User: This site on the RNA 2',3'-cyclic phosphodiesterase of a Candidatus Bathyarchaeota archaeon mixes exposed aromatic rings with arginines, lysines and some glutamates. How can an antibody Fv cover the greasy patches while accommodating the charges?

The target: MVNKIYGAMENVSFKPFQVEIKGLGAFPNLRFPRVVWAGIRKGAEELRNIFEQLEPQLRKLGFQPDPKGFSPHITIARVKTGRNKAELAKTLKELAEKEFGVMIAKCLRLKKSTLTPRGPIYTTLKEVCR

The starting Fv: VH: QVQLQESGPGLVAPSQSLSITCTVSGFSLTDSDVNWVRQPPGKGLEWLGMISDEGDTLYNSALKSRLSISKDNSKSQVFLKMNSLHTDDTARYYCARLEYFGRMYWGQGTTLTVSS VL: DIVLTQSPASLSASVGETVTITCRASGNAYNRLAWYQQKQGKSPQLLVYYADNLADGVPSRFSGSGSGTQYSLKINSLQPEDFGSYYCQHEDVDSWTFGGGTKLEIK

Folding the sequences together gives this model.
């Protein structure tokens, strides 16, 4: 299966593109947050294009479409307690336009996740770079 | 398939109470917030309140004294109750859910008419 | 609570034109500003969240912009399905607030 997934990855057409990481938010909302995230501004359309090329090929391999769709963002933290809600909301408002950086996206990587007591460890199984 | 569907009495007299039920499917109320929004005929949208996945509630401050939102997780139902109805409460009432960034699901809405 | 003032209240345009709708907040909205489309007789649909993030499935001819107290929705190359009403919405800690709406009509 890994080699078939790699074949699908090789069929994706893209060129290196800029990804701008900017702004913080919370899901589902500021009052009762469960996830803190950073936004993707520049590069979001290119990421969606890659997804649209890759998803049909994975569906042919038997992987079901994600019913939640595609929404590019970066999860920074998961909120596990209700402590400090007011401070978190204030910080998220203050950092709503914080620039975290820009990168050049060149590669698609297939990752294996191994859960440990200290959290997940990710290993690259396959890589396609442009 | 994520769905929300509102049901209510349709017609209610002034000073009476309203109860509207939002029945959901395709997701668990223990994982999602549900919001209530109304729209008077020919007018804009007005947020009424919400209930969180853990059951905490927020209300529109102008309506708070007349509103109550509750839910039954096992029945997949959210309830909107409004007391002391006025003719100005005539509107289409929606329940809505934000699933992830970029995805939001609305019911089709149910019309309430407050008239003698 | 922050008050949202949309302009214009109504707008006529032809298919193929580009239009811009604005939303002014009475105070800093911290980019927690969304745009919704509502076609007559239908439920609202999310177009843009967090000022400039396009919702899933929304065509790229829609774009949001702005910060602080000034926000805009731009629709390039209008299509027949784009006519209807548009609302901005702010999410604060304890509330949602909607703008008054903009009706976009075919010319």
């Amino acid at each position: 299966m890994v080699n078939k997934i790699y074949g699908a990855m090789e069929n994706v057409s893209f060129k290196p593109f800029q990804v701008e990481i900017k702004g913080l938010g919370a899901f589902p909302n500021l009052r009762f947050p469960r996830v803190v995230w950073a936004g993707i501004r520049k590069g979001a359309e290119e990421l969606r294009n890659i997804f649209e090329q890759l998803e049909p090929q994975l569906r042919k391999l038997g992987f079901q479409p994600d019913p939640k769709g595609f929404s590019p963002h970066i999860t920074i933290a998961r909120v596990k307690t209700g402590r400090n809600k007011a401070e978190l909301a204030k910080t998220l408002k203050e950092l709503a336009e914080k620039e975290f950086g820009v990168m050049i996206a060149k590669c698609l990587r297939l990752k294996k996740s191994t859960l440990t007591p200290r959290g997940p460890i990710y290993t690259t199984l396959k890589e396609v770079c442009r | 398939q994520v769905q929300l569907q509102e049901s209510g009495p349709g017609l209610v007299a002034p000073s009476q109470s309203l109860s509207i039920t939002c029945t959901v499917s395709g997701f668990s109320l223990t994982d999602s917030d549900v919001n209530w929004v109304r729209q008077p005929p020919g007018k804009g949208l007005e947020w009424l309140g919400m209930i969180s996945d853990e059951g905490d509630t927020l209300y529109n401050s102008a309506l708070k004294s007349r509103l109550s939102i509750s839910k039954d997780n096992s029945k997949s139902q959210v309830f909107l109750k409004m007391n002391s109805l006025h003719t100005d409460d005539t509107a289409r009432y929606y329940c809505a859910r934000l699933e992830y960034f970029g995805r939001m699901y609305w019911g089709q809405g149910t019309t309430l008419t407050v008239s003698s | 609570d922050i008050v949202l003032t949309q302009s214009p209240a109504s707008l006529s345009a032809s298919v193929g034109e580009t239009v811009t709708i604005t939303c002014r907040a009475s105070g800093n909205a911290y980019n927690r500003l969304a745009w919704y489309q509502q076609k007559q007789g239908k439920s609202p649909q999310l177009l843009v969240y967090y000022a400039d993030n396009l919702a899933d499935g929304v065509p790229s001819r829609f774009s949001g912009s702005g910060s602080g107290t000034q926000y805009s929705l731009k629709i390039n190359s209008l299509q027949p399905e784009d006519f209807g009403s548009y609302y901005c919405q702010h999410e604060d800690v304890d509330s949602w607030t909607f703008g008054g709406g903009t009706k976009l009509e075919i010319k």

Expert: Each trial tests mutations on the template, the best design so far. Structures and effects all come from comparing computed interfaces, not from measurement. Binder residues are marked HC (heavy chain) or LC (light chain) and numbered sequentially along each chain; unmarked residues are the target's.

User: What comes of isoleucine in place of HC Leu98, with phenylalanine in place of LC Tyr49?

Expert: No meaningful shift is predicted, so the template stays. Isoleucine meets Phe27 as leucine does. LC framework position 49 trades a hydrogen bond to Ser71 for contact with Trp37, perhaps an even exchange.

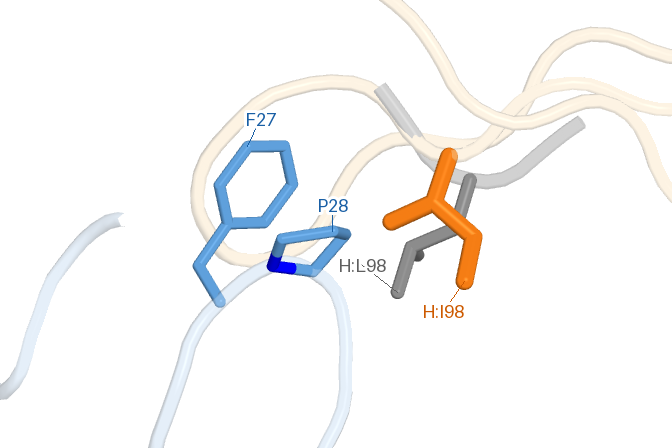
Isoleucine in place of HC Leu98 near Phe27 and Pro28, with the old side chain gray, the new orange and target residues blue. Only one of the repeated predictions is pictured each time, with dashes for its possible hydrogen bonds; the text follows the consensus of the predictions, so the two can differ.

User: True or false: tyrosine in place of LC Asp92 changes binding very little.

Expert: False; predicted binding deteriorates sharply. This CDR-L3 aspartate forms a salt bridge with Lys93, which tyrosine cannot replace. The variant has no reliable modelled placement, so that explanation is an inference.

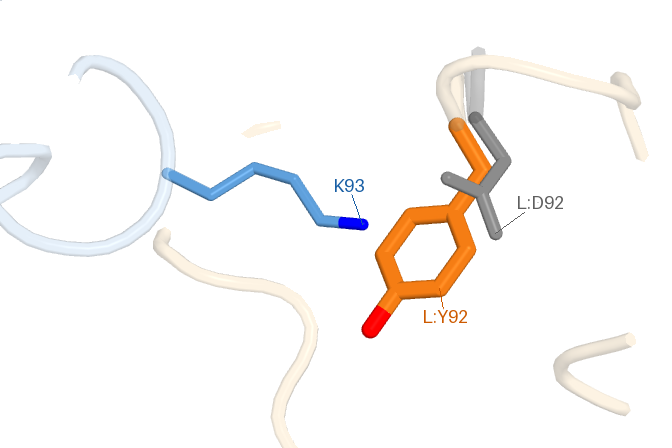
Tyrosine in place of LC Asp92, beside Lys93.

User: With glutamate in place of HC Gly102, how does the binder compare?

Expert: It is predicted to bind worse than the template. The CDR-H3 glycine makes no steady target contact, and the variant's position is uncertain, leaving the loss unexplained.

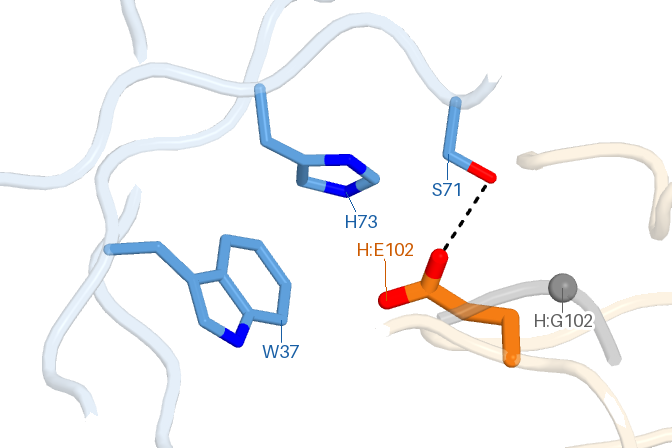
Glutamate in place of HC Gly102, with Trp37, Ser71 and His73.

User: Do lysine in place of LC Tyr49 and threonine in place of LC Leu54 enhance affinity?

Expert: No, predicted affinity is diminished. Lysine only grazes Ser71, losing the hydrogen bond, while threonine's backbone gains one to Arg48. Contacts with Gly25, Arg41 and Leu30 also lapse. Another positive charge may suit this basic surface poorly, but neither mutation is isolated.

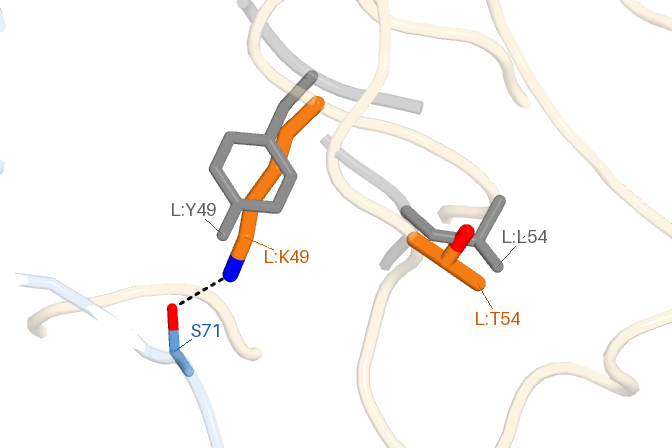
Lysine in place of LC Tyr49 and threonine in place of LC Leu54, with Ser71.

User: How would you classify binding with glutamate in place of HC Gly102 and tyrosine in place of LC Asp52?

Expert: Increased, by prediction, and this becomes the template. Where glycine offers no steady contact, glutamate lies against Phe27 and forms a salt bridge with Lys68. The CDR-L2 tyrosine gives up aspartate's salt bridge to Arg41 but still rests against it. Since the glutamate alone fares worse, the gain appears to need the tyrosine, whether by itself or in partnership.

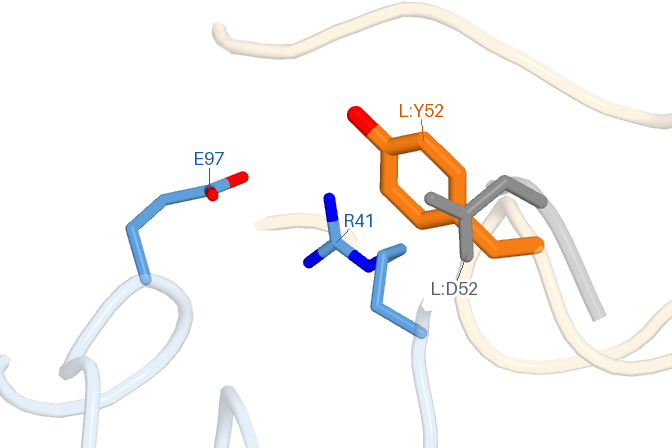
Tyrosine in place of LC Asp52, with Arg41 and Glu97.

User: What is the outcome of aspartate in place of HC Ser52 and phenylalanine in place of LC Tyr52?

Expert: A large predicted reduction. Aspartate swaps serine's contact with Phe32 for a salt bridge to Arg31, and HC Met50 and HC Asp56 lose Phe32 too. Phenylalanine still meets Arg41, but LC Asn31 loses its hydrogen bond to Glu97. Uncovering Phe32 may be costly, as may removing the tyrosine hydroxyl.

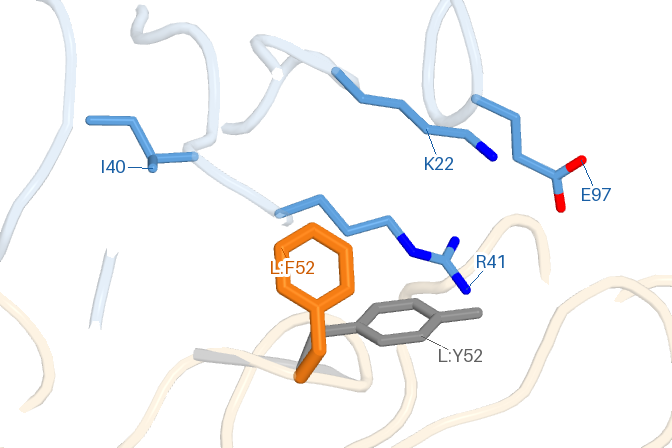
Phenylalanine in place of LC Tyr52, with Lys22, Ile40, Arg41 and Glu97.

User: True or false: serine in place of LC Tyr52 makes little difference.

Expert: False; modelled binding falls steeply. Serine scarcely reaches Arg41, and the hydrogen bond from LC Asn31 to Glu97 again disappears. A hydroxyl without the ring's reach and broad face seems insufficient.

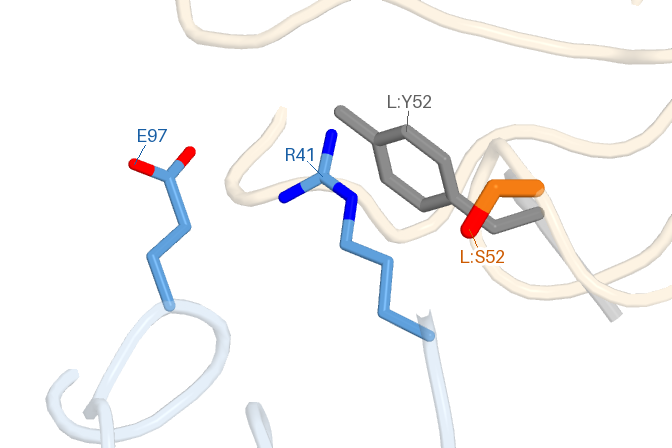
Serine in place of LC Tyr52, with Arg41 and Glu97.

User: How does the binder fare with asparagine in place of HC Ser52 and threonine in place of LC Asp92?

Expert: It is expected to bind far worse. The original residues meet Phe32 and pair with Lys93, respectively; the variant cannot be placed with confidence. Both positions figure in earlier losses, so either could be responsible.

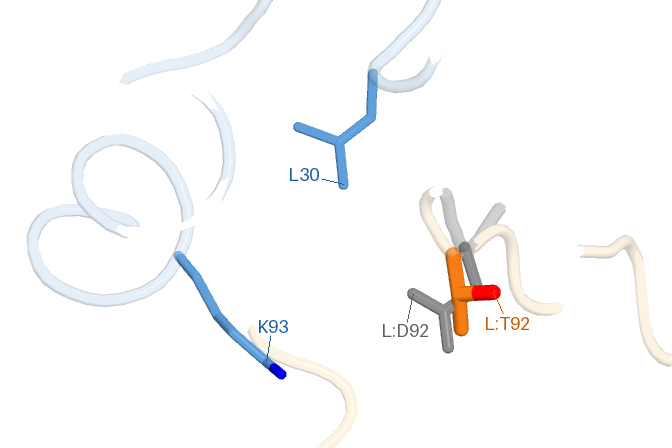
Threonine in place of LC Asp92, with Leu30 and Lys93.

User: Is affinity enhanced by threonine in place of HC Phe101 and tryptophan in place of LC Glu91?

Expert: No, it is greatly diminished in the prediction. The phenylalanine nestles among Phe27, Trp37 and His73, while the glutamate touches Asn29 and hydrogen-bonds to the Leu30 backbone. No dependable arrangement emerges for the variant. Threonine may underfill the aromatic patch, or tryptophan may crowd the loop.

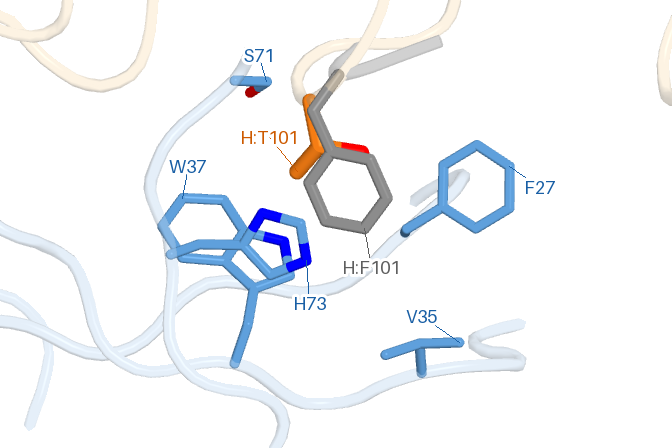
Threonine in place of HC Phe101, with Phe27, Val35, Trp37, Ser71 and His73.

User: Does aspartate in place of LC Asn31 leave binding increased, decreased or unchanged?

Expert: Decreased, as computed. The CDR-L1 asparagine hydrogen-bonds to Glu97, whereas aspartate puts a negative charge beside that acid. Repulsion is the likely cost, and HC Phe101 also loses contact with Phe27.

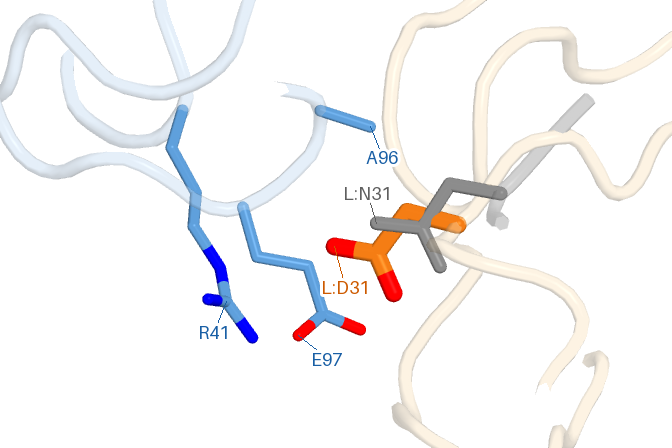
Aspartate in place of LC Asn31, with Arg41, Ala96 and Glu97.

User: What results from glutamate in place of HC Asp56?

Expert: A predicted improvement, making this the template. Both acids lie against Phe32 from CDR-H2, and glutamate's extra methylene may fit the ring better. LC Tyr52 also gains a hydrogen bond to Arg41, though the contacts do not show why.

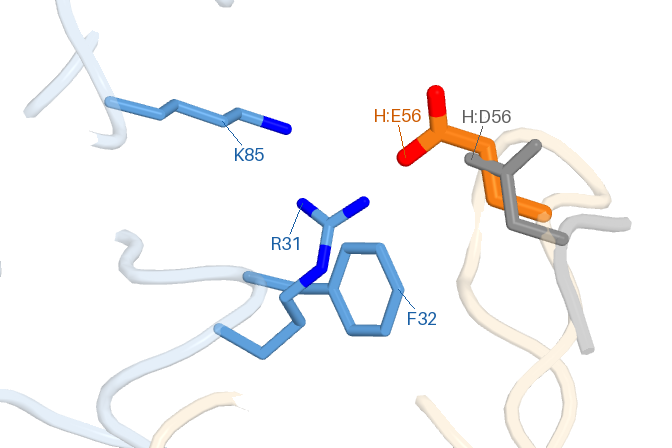
Glutamate in place of HC Asp56, with Arg31, Phe32 and Lys85.

User: True or false: glutamine in place of HC Glu99 hardly changes binding.

Expert: True, according to the prediction, and the template stays. Glutamine loses the salt bridge to Arg34 but preserves contact with Phe27 and Pro28. Shape seems to matter more than charge at this CDR-H3 position.

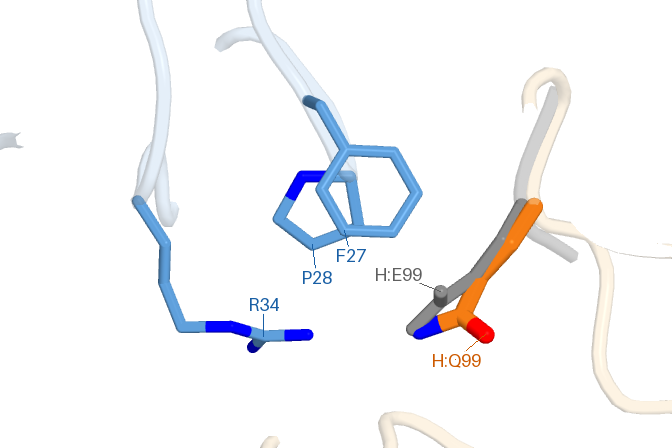
Glutamine in place of HC Glu99, with Phe27, Pro28 and Arg34.

User: After tyrosine in place of HC Asp33 and glutamate in place of LC Tyr52, how does binding compare?

Expert: It is modelled as worse. The new CDR-H1 tyrosine touches Phe27 and Pro28 but forfeits aspartate's hydrogen bond to Asn29 and salt bridge to Arg34. Glutamate replaces the old tyrosine's hydrogen bond to Arg41 with salt bridges to Arg41 and Lys22. Added ion pairs do not rescue the design, perhaps because water competes for exposed charges.

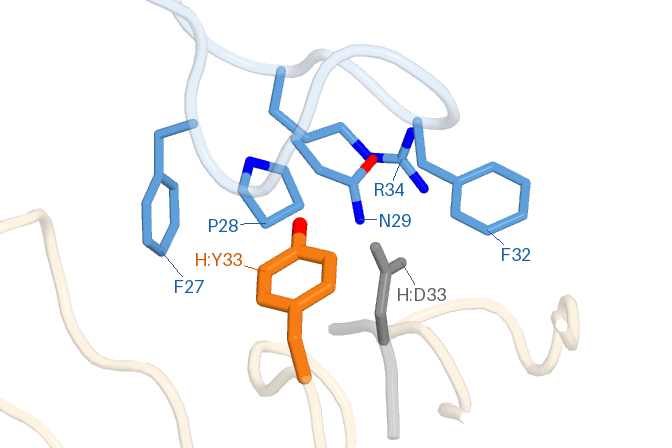
Tyrosine in place of HC Asp33, with Phe27, Pro28, Asn29, Phe32 and Arg34.

User: Do glutamine in place of HC Glu99 and methionine in place of LC Asn31 give enhanced affinity?

Expert: Yes, predicted affinity is enhanced, and both enter the template. Glutamine again keeps Phe27 and Pro28 while releasing Arg34. Methionine exchanges the hydrogen bond to Glu97 for close contact with Ala96 and Glu97. HC Tyr100 also gains hydrogen bonds to Trp37 and the Ala26 backbone. Because glutamine alone changes little, methionine's flexible, nonpolar chain probably drives the gain, possibly with glutamine's help.

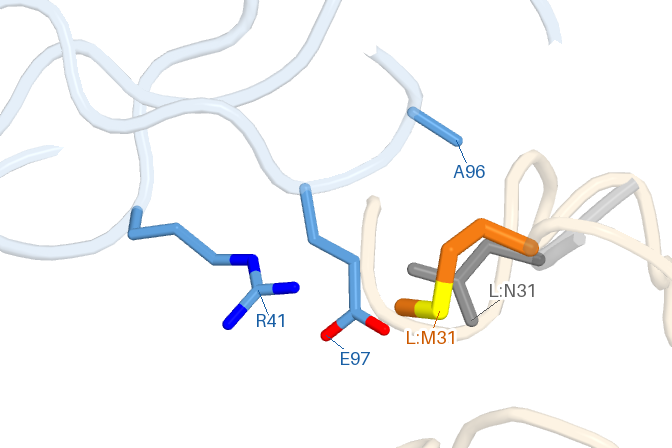
Methionine in place of LC Asn31, with Arg41, Ala96 and Glu97.

User: How would you classify binding with tryptophan in place of HC Asp31 and leucine in place of LC Tyr52?

Expert: Decreased, in the model. Aspartate's backbone hydrogen bond to Arg34 gives way to a glancing contact from tryptophan. Leucine still meets Arg41 but lacks tyrosine's hydrogen bond to the Lys22 backbone, and HC Tyr100 loses both new hydrogen bonds. Either mutation could be the cause.

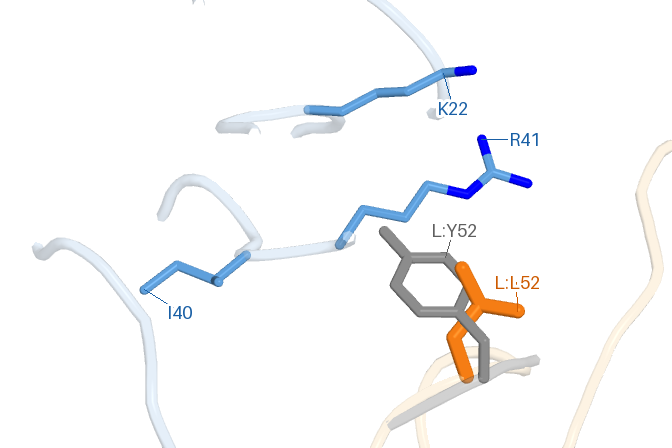
Leucine in place of LC Tyr52, with Lys22, Ile40 and Arg41.

User: Which design is best overall?

Expert: The template carrying HC Glu56, HC Gln99, HC Glu102, LC Met31 and LC Tyr52. Its modelled interface is confident, and it is predicted to bind far better than the starting Fv.

Its sequence: VH: QVQLQESGPGLVAPSQSLSITCTVSGFSLTDSDVNWVRQPPGKGLEWLGMISDEGETLYNSALKSRLSISKDNSKSQVFLKMNSLHTDDTARYYCARLQYFERMYWGQGTTLTVSS VL: DIVLTQSPASLSASVGETVTITCRASGNAYMRLAWYQQKQGKSPQLLVYYAYNLADGVPSRFSGSGSGTQYSLKINSLQPEDFGSYYCQHEDVDSWTFGGGTKLEIK

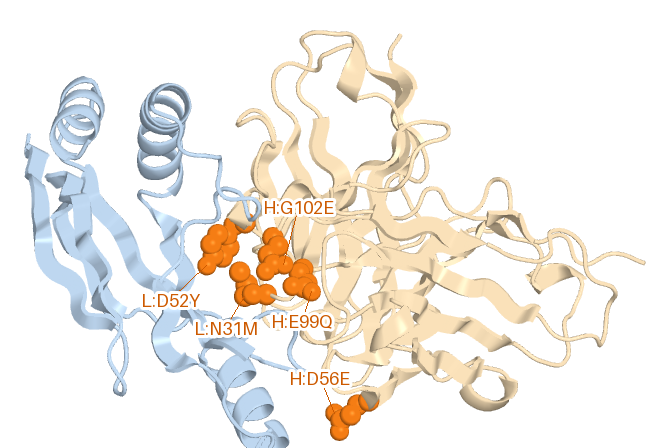
The final complex, with the target pale blue, the binder pale orange and side chains that differ from the start as orange spheres.

User: What does this target want from a binder?

Expert: The predictions favor aromatic cover for Phe27 and Trp37, supplied by HC Tyr100 and HC Phe101, and snug contact with Phe32 from HC Met50, a small HC Ser52 and HC Glu56, which finally also pairs with Lys85. They favor tyrosine at LC 52, with a ring for Arg41 and a hydroxyl for hydrogen bonding, and uncharged methionine at LC 31 beside Ala96 and Glu97.

Acids suit particular spots: LC Asp92 opposite Lys93, probably HC Asp33 near Arg34, and HC Glu102 by Lys68 when LC Tyr52 accompanies it. HC 99 needs no charge. The predictions argue against an acid facing Glu97, a small residue at LC 52, and sacrificing aromatic contact just to add a salt bridge.